Interviewer: What is the target?

Designer: It is the nicotinamide-nucleotide amidohydrolase PncC from Rhodobacterales. The site takes in its first and last helices, a neighbouring strand and the loop after that strand.

Interviewer: The target's sequence is: MTALLAPRILERAKAQGKTVTCAESCTGGMVAAALTDIAGSSAIFERGFVTYSNTAKQDMLGVLPDTLQTFGAVSEEVAREMANGARQAAKSDIAVAISGIAGPGGSEHKPEGRVCFALATAQGTHTETIEFGALGRAQVRNKAKDHALSLILSAL

The starting design, an 82-residue minibinder, is: MLEALERAKERLEERYLAAKDRGETDDAERLWRELTQAFRLIVEVERLAVEFARDPSPANRERYERALERAERELERFLAGQ

The two are predicted to dock like this:
């Protein structure tokens, strides 16, 4: 499925004159890499953000210290702020944010394989949480990447 | 099997995109809900497959097989509604 997502995103975003950005934590740049792997992707994707620390989320995307303190980095609340911040900073039509726990083991008293997503558009920002479970670090990261691409496609 | 579930989800995605292209808003919303459900069902099957592989007890086999049967049934139902 991954092979079809990025080309479809490029095709549809170009046809609609829309641009895309991403704010990645646990996926570490894999969403940006998947988008830029497609020739011509510069027409719809100028920049992405890899915010692997809480400081980076604050500095680059304007995530509020209180949100991080109250809910932790792996939360729909932080993912929402990451997506909104990325959309504003990139001046893009669509932003996806990913913050989760790829493993091994859990974090912040949250289980391995929990990944929070946000999709920001002009119509608003939607969030969700997917419990991938202990699939292994590589598999959790890959599936989170694919789901983030699916969310982008859903806005096109 | 997981490959068959993924192919069924791909067909739903194609229908979703086609409905969006035709401006069929109600159909597109229904198909997106079905895609979201299909995704969550496949994730559950994958998770239970890993648990069964790590601990091949009769209980874990049954949990995996039931999840797979449910996912197959639901995806077939989604595709039949087109």
């Amino acid at each position: 499925m991954t092979a079809l997502l990025a080309p479809r995103i490029l095709e549809r975003a170009k046809a609609q004159g829309k641009t895309v950005t991403c704010a990645e934590s646990c996926t570490g740049g894999m969403v940006a890499a998947a988008l830029t792997d497609i020739a011509g992707s510069s027409a719809i994707f100028e920049r992405g953000f890899v915010t692997y620390s809480n400081t980076a989320k604050q500095d680059m995307l304007g995530v509020l210290p209180d949100t991080l303190q109250t809910f932790g980095a792996v939360s729909e609340e932080v993912a929402r702020e990451m997506a909104n911040g990325a959309r504003q900073a990139a001046k893009s039509d669509i932003a996806v944010a990913i913050s989760g726990i790829a493993g091994p083991g859990g974090s912040e008293h949250k289980p391995e394989g929990r990944v929070c997503f946000a999709l920001a558009t002009a119509q608003g920002t939607h969030t969700e949480t997917i419990e991938f479970g202990a699939l292994g670090r590589a598999q959790v990261r890959n599936k989170a990447k694919d789901h983030a691409l699916s969310l982008i496609l859903s806005a096109l | 099997m997981l490959e068959a579930l993924e192919r069924a989800k791909e067909r739903l995605e194609e229908r979703y995109l086609a409905a969006k292209d035709r401006g069929e808003t109600d159909d597109a919303e229904r198909l997106w809900r079905e895609l979201t459900q299909a995704f969550r069902l496949i994730v559950e099957v994958e998770r239970l497959a890993v648990e069964f592989a790590r601990d091949p007890s009769p209980a874990n086999r049954e949990r995996y097989e039931r999840a797979l049967e449910r996912a197959e049934r639901e995806l077939e139902r989604f595709l039949a509604g087109q």

How is each mutant judged?

Designer: Structures and outcomes alike come from computer predictions, with nothing measured in a lab. Each mutant is made from the best design so far, the reference, and compared with it.

Interviewer: What does K20Q+R54Q do to the binder?

Designer: It scores below the reference. Binder K20, on helix 1, hydrogen-bonds to the backbone of target S154 and L156, and binder R54, on helix 2, to that of target A134. Shorter, neutral glutamines may not replace those bonds, but the mutant cannot be placed reliably on the target, and neither edit can be singled out.

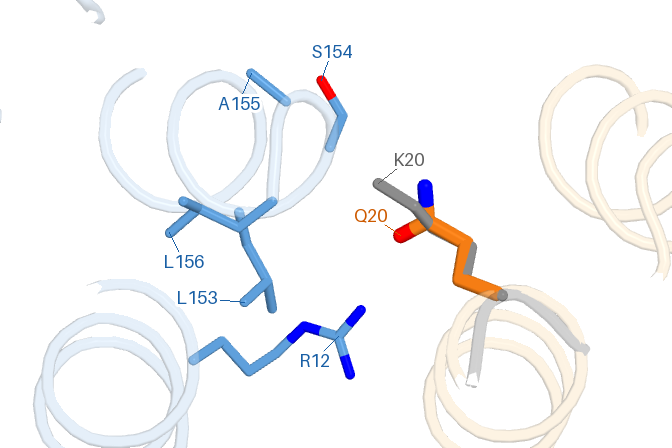
K20Q overlaid on the reference pose near target R12 and L153 to L156, with the old side chain gray, the new one orange and target residues blue. Here and below, any dashes link polar atoms that lie close in one sampled model; the description keeps to bonds found in a majority of the models.

Interviewer: And D21L+R40M?

Designer: The modelled interaction gets far weaker. In the reference, binder D21 forms a salt bridge with target R12, and binder R40 with target E128. The hydrophobic replacements can form neither, which may be why the mutant's position on the target becomes uncertain.

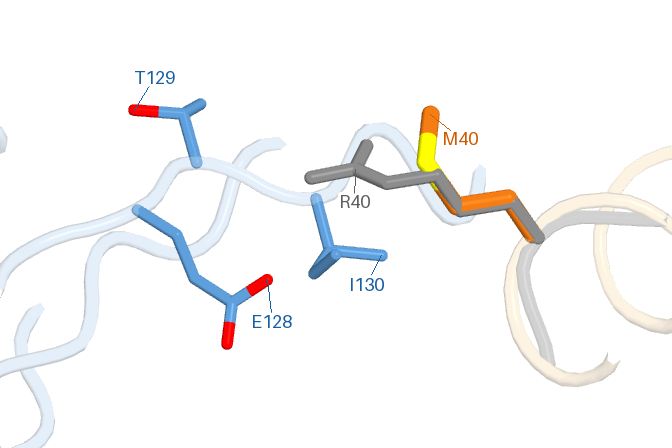
R40M overlaid on the reference pose, with target E128, T129 and I130.

Interviewer: What about L2I, at the start of helix 1?

Designer: It scores above the reference and takes its place. Neither leucine nor its beta-branched isomer makes steady contact with the target here, so the contacts don't explain the gain.

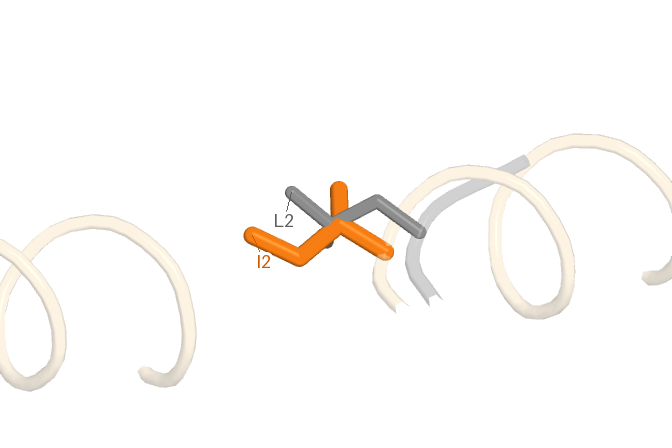
L2I, with no target residue close enough to draw.

Interviewer: What happens with R54W?

Designer: That mutant is a poorer predicted binder. The arginine's hydrogen bond to the backbone of target A134 disappears, and tryptophan finds no lasting contact in exchange. The cost could come from the missing bond or from the bulky ring itself; this mutant alone cannot separate them.

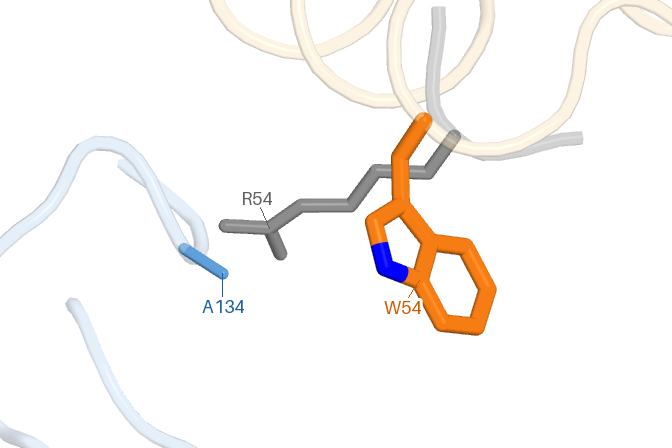
R54W, shown with target A134.

Interviewer: How does E13M+E29R fare?

Designer: It is a far better predicted binder and becomes the reference. On helix 1, binder E13 rests against target M1, whereas M13 lies against S150 and L153 in the target's last helix. A flexible nonpolar chain plausibly suits that patch better than a carboxylate. Binder E14 also gains a salt bridge with target R8, and binder R47 a hydrogen bond to the backbone of target E131. Position 29, on helix 2, has no steady contact before or after, though its contribution cannot be excluded.

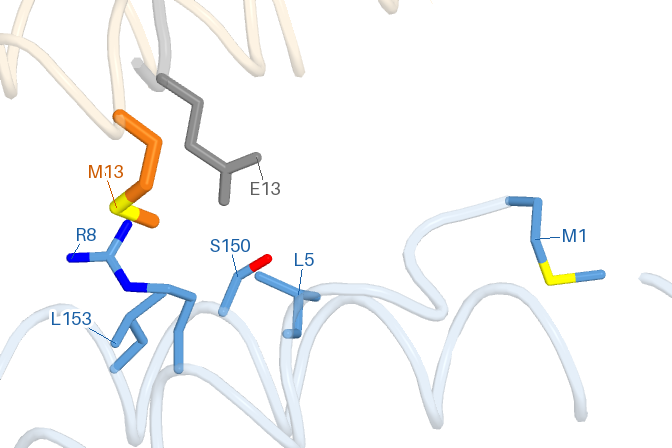
E13M among target M1, L5, R8, S150 and L153.

Interviewer: What comes of D21E+V43W?

Designer: It scores far below the reference. Glutamate keeps the charge at binder position 21 but is one carbon longer, and the salt bridge with target R12 dwindles to a glancing touch. On helix 2, W43 keeps valine's contacts with target I130 and F132 and reaches H147 too, while binder F39 loses its hold on I130 and F132. The large ring seems to crowd out its neighbour, though either edit could account for the drop.

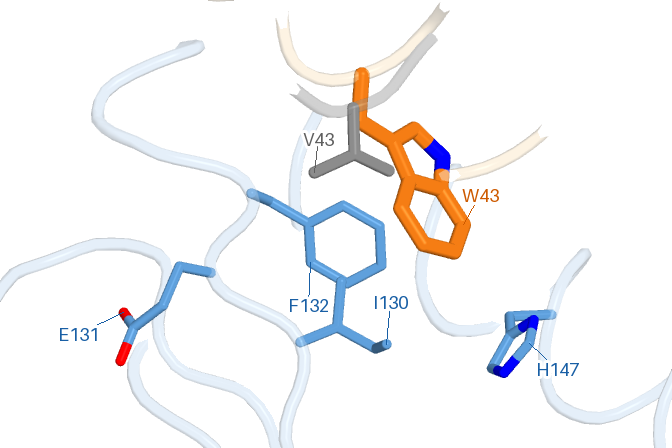
V43W beside target I130, E131, F132 and H147.

Interviewer: And Y16F+L35H?

Designer: The modelled interaction gets stronger, so both edits join the reference. Binder Y16 lies against target S154 and hydrogen-bonds to its backbone. Phenylalanine lacks the hydroxyl and keeps only the packing, which suggests that the bond is dispensable. Binder position 35, on helix 2, has no consistent target partner as leucine or histidine. The contacts reveal neither the cause of the gain nor which edit supplies it.

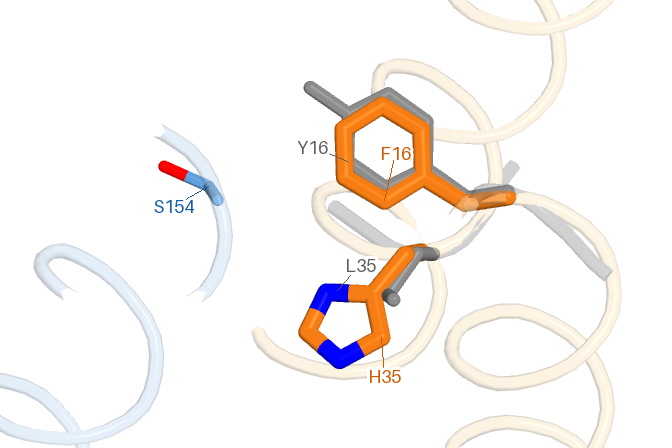
Y16F and L35H, shown with target S154.

Interviewer: Where does E14N+E46L land?

Designer: About level with the reference, which stays as it is. Binder position 14 trades its salt bridge with target R8 for a hydrogen bond, and position 46 trades its bridge with target K143 for packing against the same lysine. Meanwhile binder E6 pairs up with K143, and binder R40 adds contacts with target T129 and I130. Either the original bridges matter little or these new contacts make up for them.

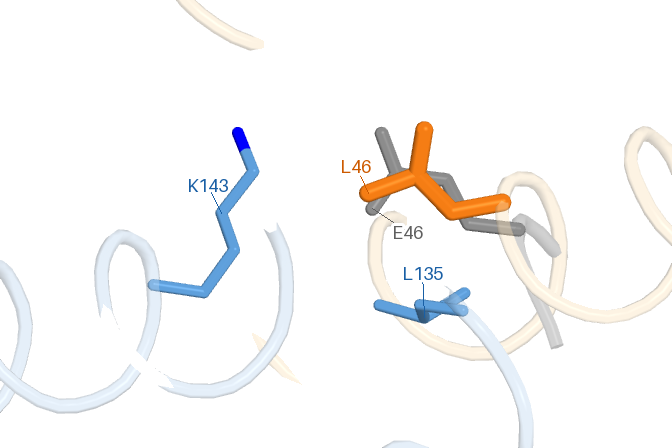
E46L near target L135 and K143.

Interviewer: What is the effect of E10M+W32G?

Designer: Predicted binding hardly changes, and neither edit is kept. On binder helix 1, E10 touches target M1, while methionine settles against target L4 and L5. On helix 2, glycine removes the ring that rests on target S154. Glycine also tends to destabilize helices, so a gain at one position may be hiding a loss at the other, or both may be unimportant.

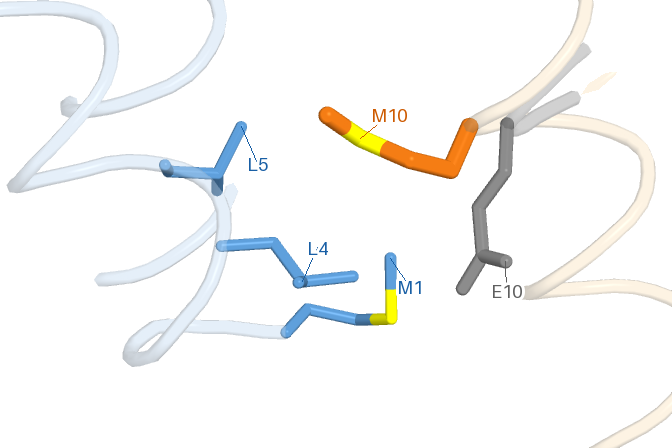
E10M with target M1, L4 and L5.

Interviewer: How about F39W+V43F?

Designer: The modelled interaction weakens. Both larger side chains keep the same partners: target I130, F132 and H147 for binder position 39, and I130 and F132 for position 43. Nearby, binder R47 loses its hydrogen bond to the backbone of target E131 and its packing against F132. My inference is that this patch is already well filled, and extra bulk disturbs the next turn of the helix.

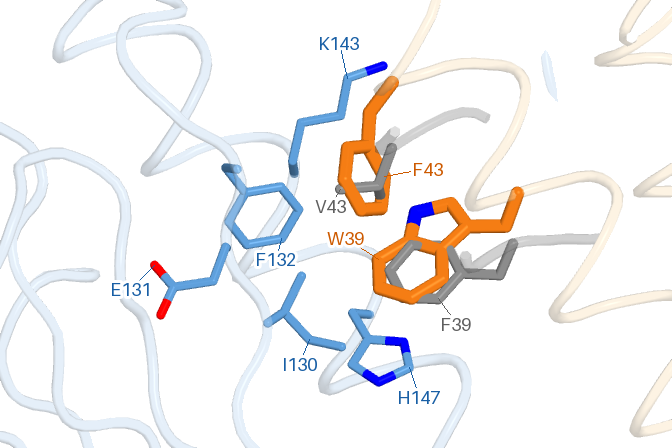
F39W and V43F facing target I130, E131, F132, K143 and H147.

Interviewer: What does E10N+R54Q give?

Designer: It scores about the same, leaving the reference in place. Asparagine at binder position 10 gives up the contact with target M1. Glutamine at 54 only grazes target A134, where arginine makes a hydrogen bond, and binder V50 now packs against that alanine. Since R54Q is tolerated here, K20Q looks the likelier cause of the drop with K20Q+R54Q, although the surrounding design differs.

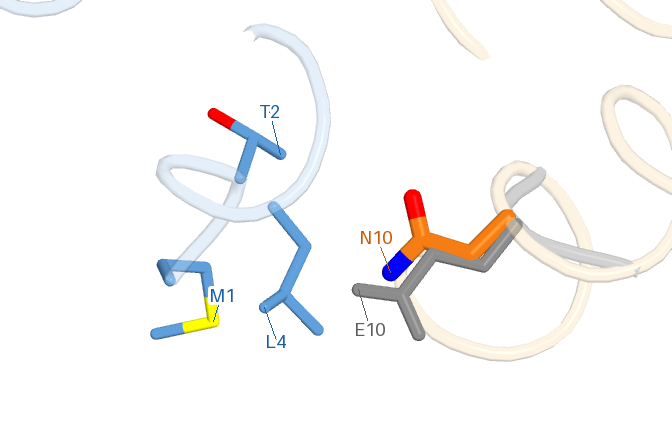
E10N beside target M1, T2 and L4.

Interviewer: And K20L on its own?

Designer: It is a poorer predicted binder than the reference. Binder K20 sits close to target R12, another positive charge, and leucine replaces that pairing with simple packing. But leucine cannot hydrogen-bond to the backbone of target S154 and L156. Carbonyl oxygens exposed at the end of a helix are natural partners for lysine, and those bonds appear to outweigh any repulsion. Binder M13 also slips off target L153, and binder L17 off R12.

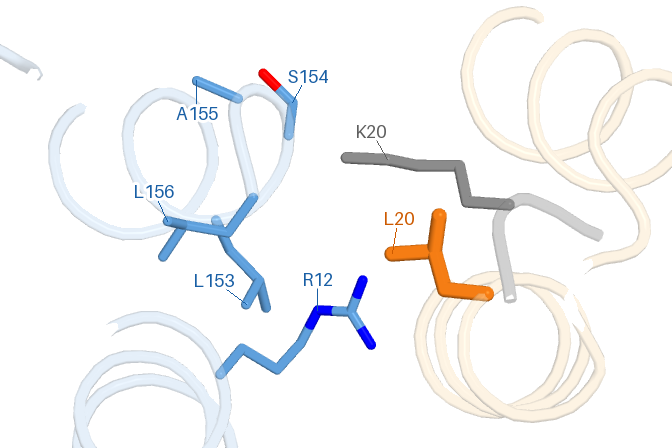
K20L with target R12, L153, S154, A155 and L156.

Interviewer: How does L17F compare?

Designer: It scores below the reference. Binder L17, on helix 1, lies against target R12 and L153. Phenylalanine keeps both and adds target R8, but binder M13, one turn away, loses its contacts with target S150 and L153. The ring probably gains its reach at the methionine's expense, so touching more of the target need not mean fitting better.

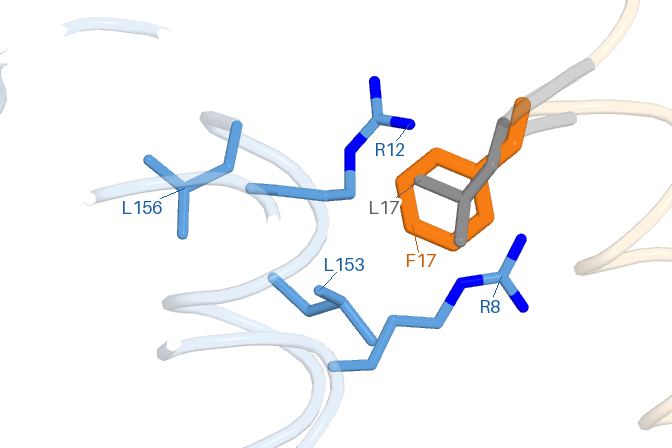
L17F among target R8, R12, L153 and L156.

Interviewer: What happens with W32L+V43D?

Designer: The modelled interaction becomes much weaker. Leucine at binder position 32 scarcely reaches target S154, the tryptophan's partner. Aspartate at 43 still touches target F132 but loses I130, and it brings a charge to a nonpolar patch, where shedding water is costly. I suspect V43D more, because the mutant carrying W32G holds level, but the edits are not tested apart.

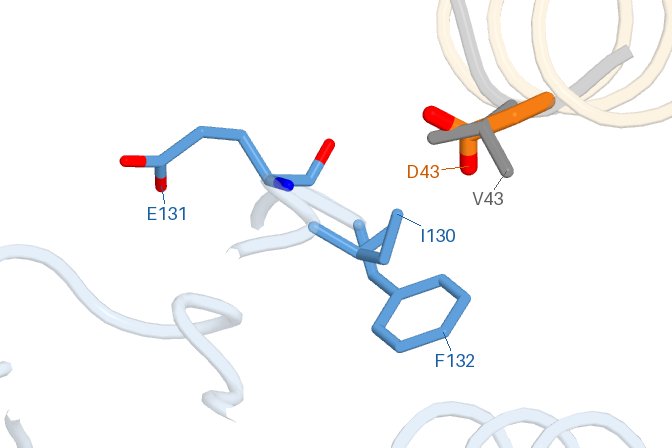
V43D next to target I130, E131 and F132.

Interviewer: And R54V?

Designer: There is essentially no change in predicted binding, and the reference keeps its arginine. Valine loses the hydrogen bond to target A134 and makes no regular contact of its own. That bond therefore seems to add little, and the drop with R54W more likely reflects something about tryptophan, perhaps its size.

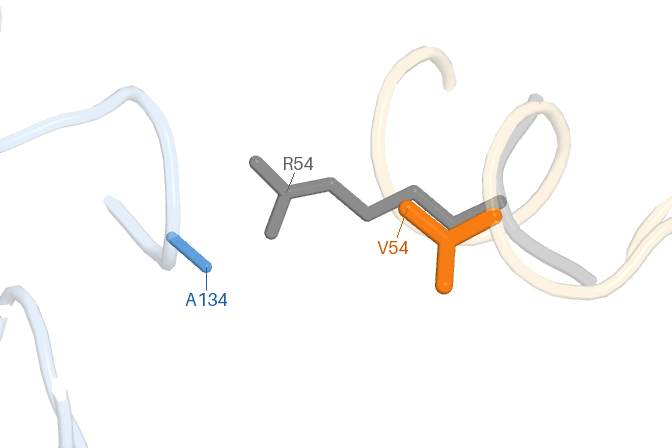
R54V, shown with target A134.

Interviewer: What does R40Y do?

Designer: It scores on a par with the reference and is not carried forward. On binder helix 2, arginine forms a salt bridge with E128 in the target's strand. Tyrosine hydrogen-bonds to the same glutamate and also leans on target I130. A polar tip with some added packing can apparently stand in for the charge pair.

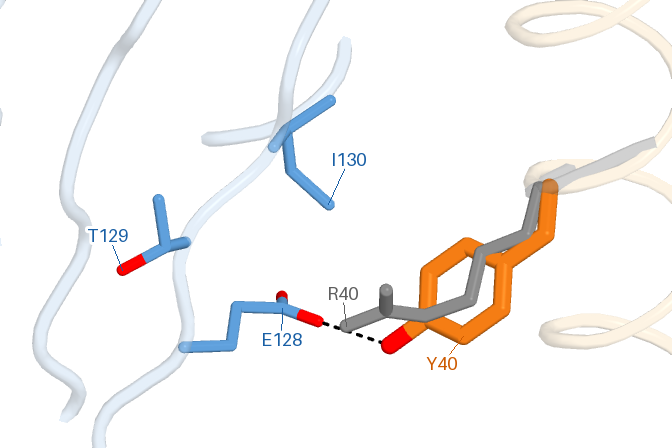
R40Y alongside target E128, T129 and I130.

Interviewer: How does D21A turn out?

Designer: The mutant is a poorer predicted binder. Alanine has no carboxylate to pair with target R12 and only brushes it. No other contact changes, making this the cleanest evidence that the salt bridge from binder D21 matters. It also agrees with the large drops for the mutants containing D21L and D21E.

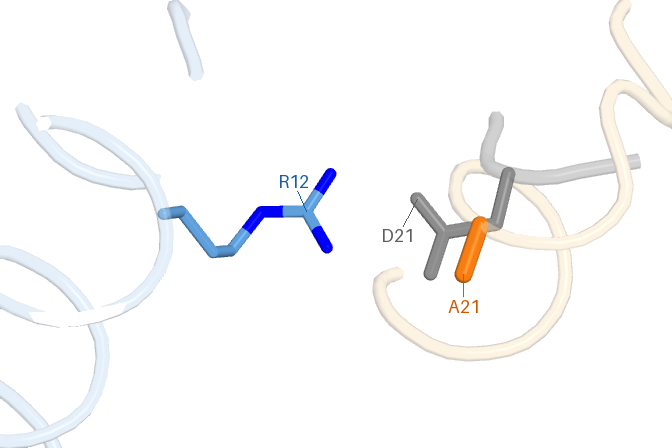
D21A, shown with target R12.

Interviewer: What about E14L+E46D?

Designer: The modelled interaction is about as strong as before, so the reference stands. Leucine at binder position 14 packs against target R8 in place of the salt bridge. The shorter aspartate at 46 keeps the bridge to target K143, and binder V50 picks up a contact with target L135. As with E14N+E46L, both positions seem to accept more than one kind of contact.

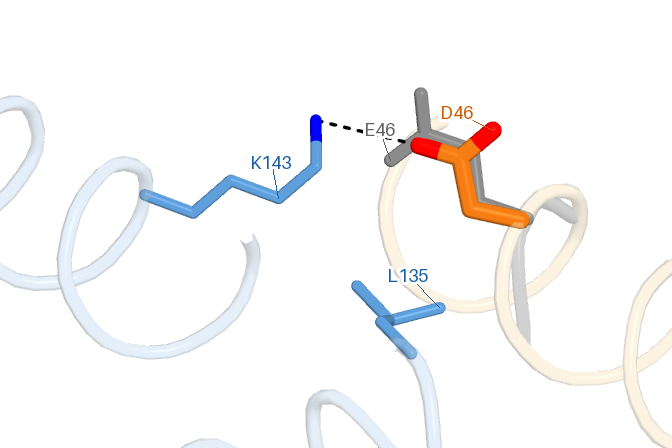
E46D near target L135 and K143.

Interviewer: Which design is best overall?

Designer: The one carrying L2I+E13M+Y16F+E29R+L35H. It scores far above the starting design, and its interface is predicted with confidence. Its sequence is: MIEALERAKERLMERFLAAKDRGETDDARRLWREHTQAFRLIVEVERLAVEFARDPSPANRERYERALERAERELERFLAGQ

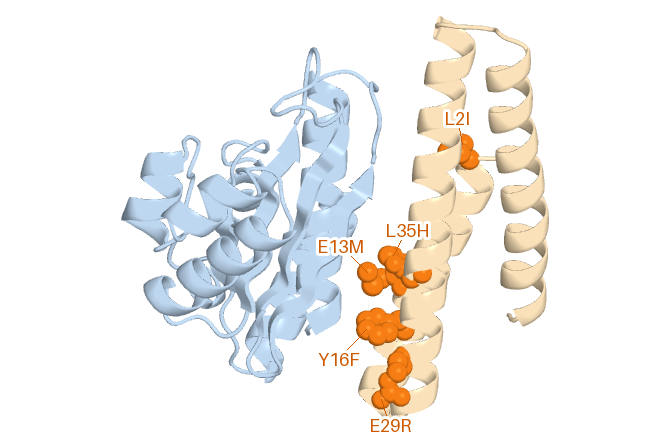
The whole final complex, with the target pale blue, the binder pale orange and the side chains that differ from the start as orange spheres.

Interviewer: So what does this target want from a binder?

Designer: On binder helix 1, the predictions favor methionine at 13 and leucine at 17 against the target's last helix around L153, with phenylalanine at 16 resting on target S154. They also favor two polar anchors: lysine at 20 for the backbone at the target's C-terminus, and aspartate at 21 for target R12. On helix 2, they favor phenylalanine at 39 and a small nonpolar valine at 43 over target I130 and F132, with binder R47 reaching the backbone of target E131. Binder positions 10, 14, 32, 40, 46 and 54 look more forgiving, though much of that evidence comes from paired edits.

The predictions argue against replacing either polar anchor, putting a ring at 17 or placing tryptophan at 54. Judging from paired edits, they also disfavor extra bulk at 39 and 43, and a negative charge at 43.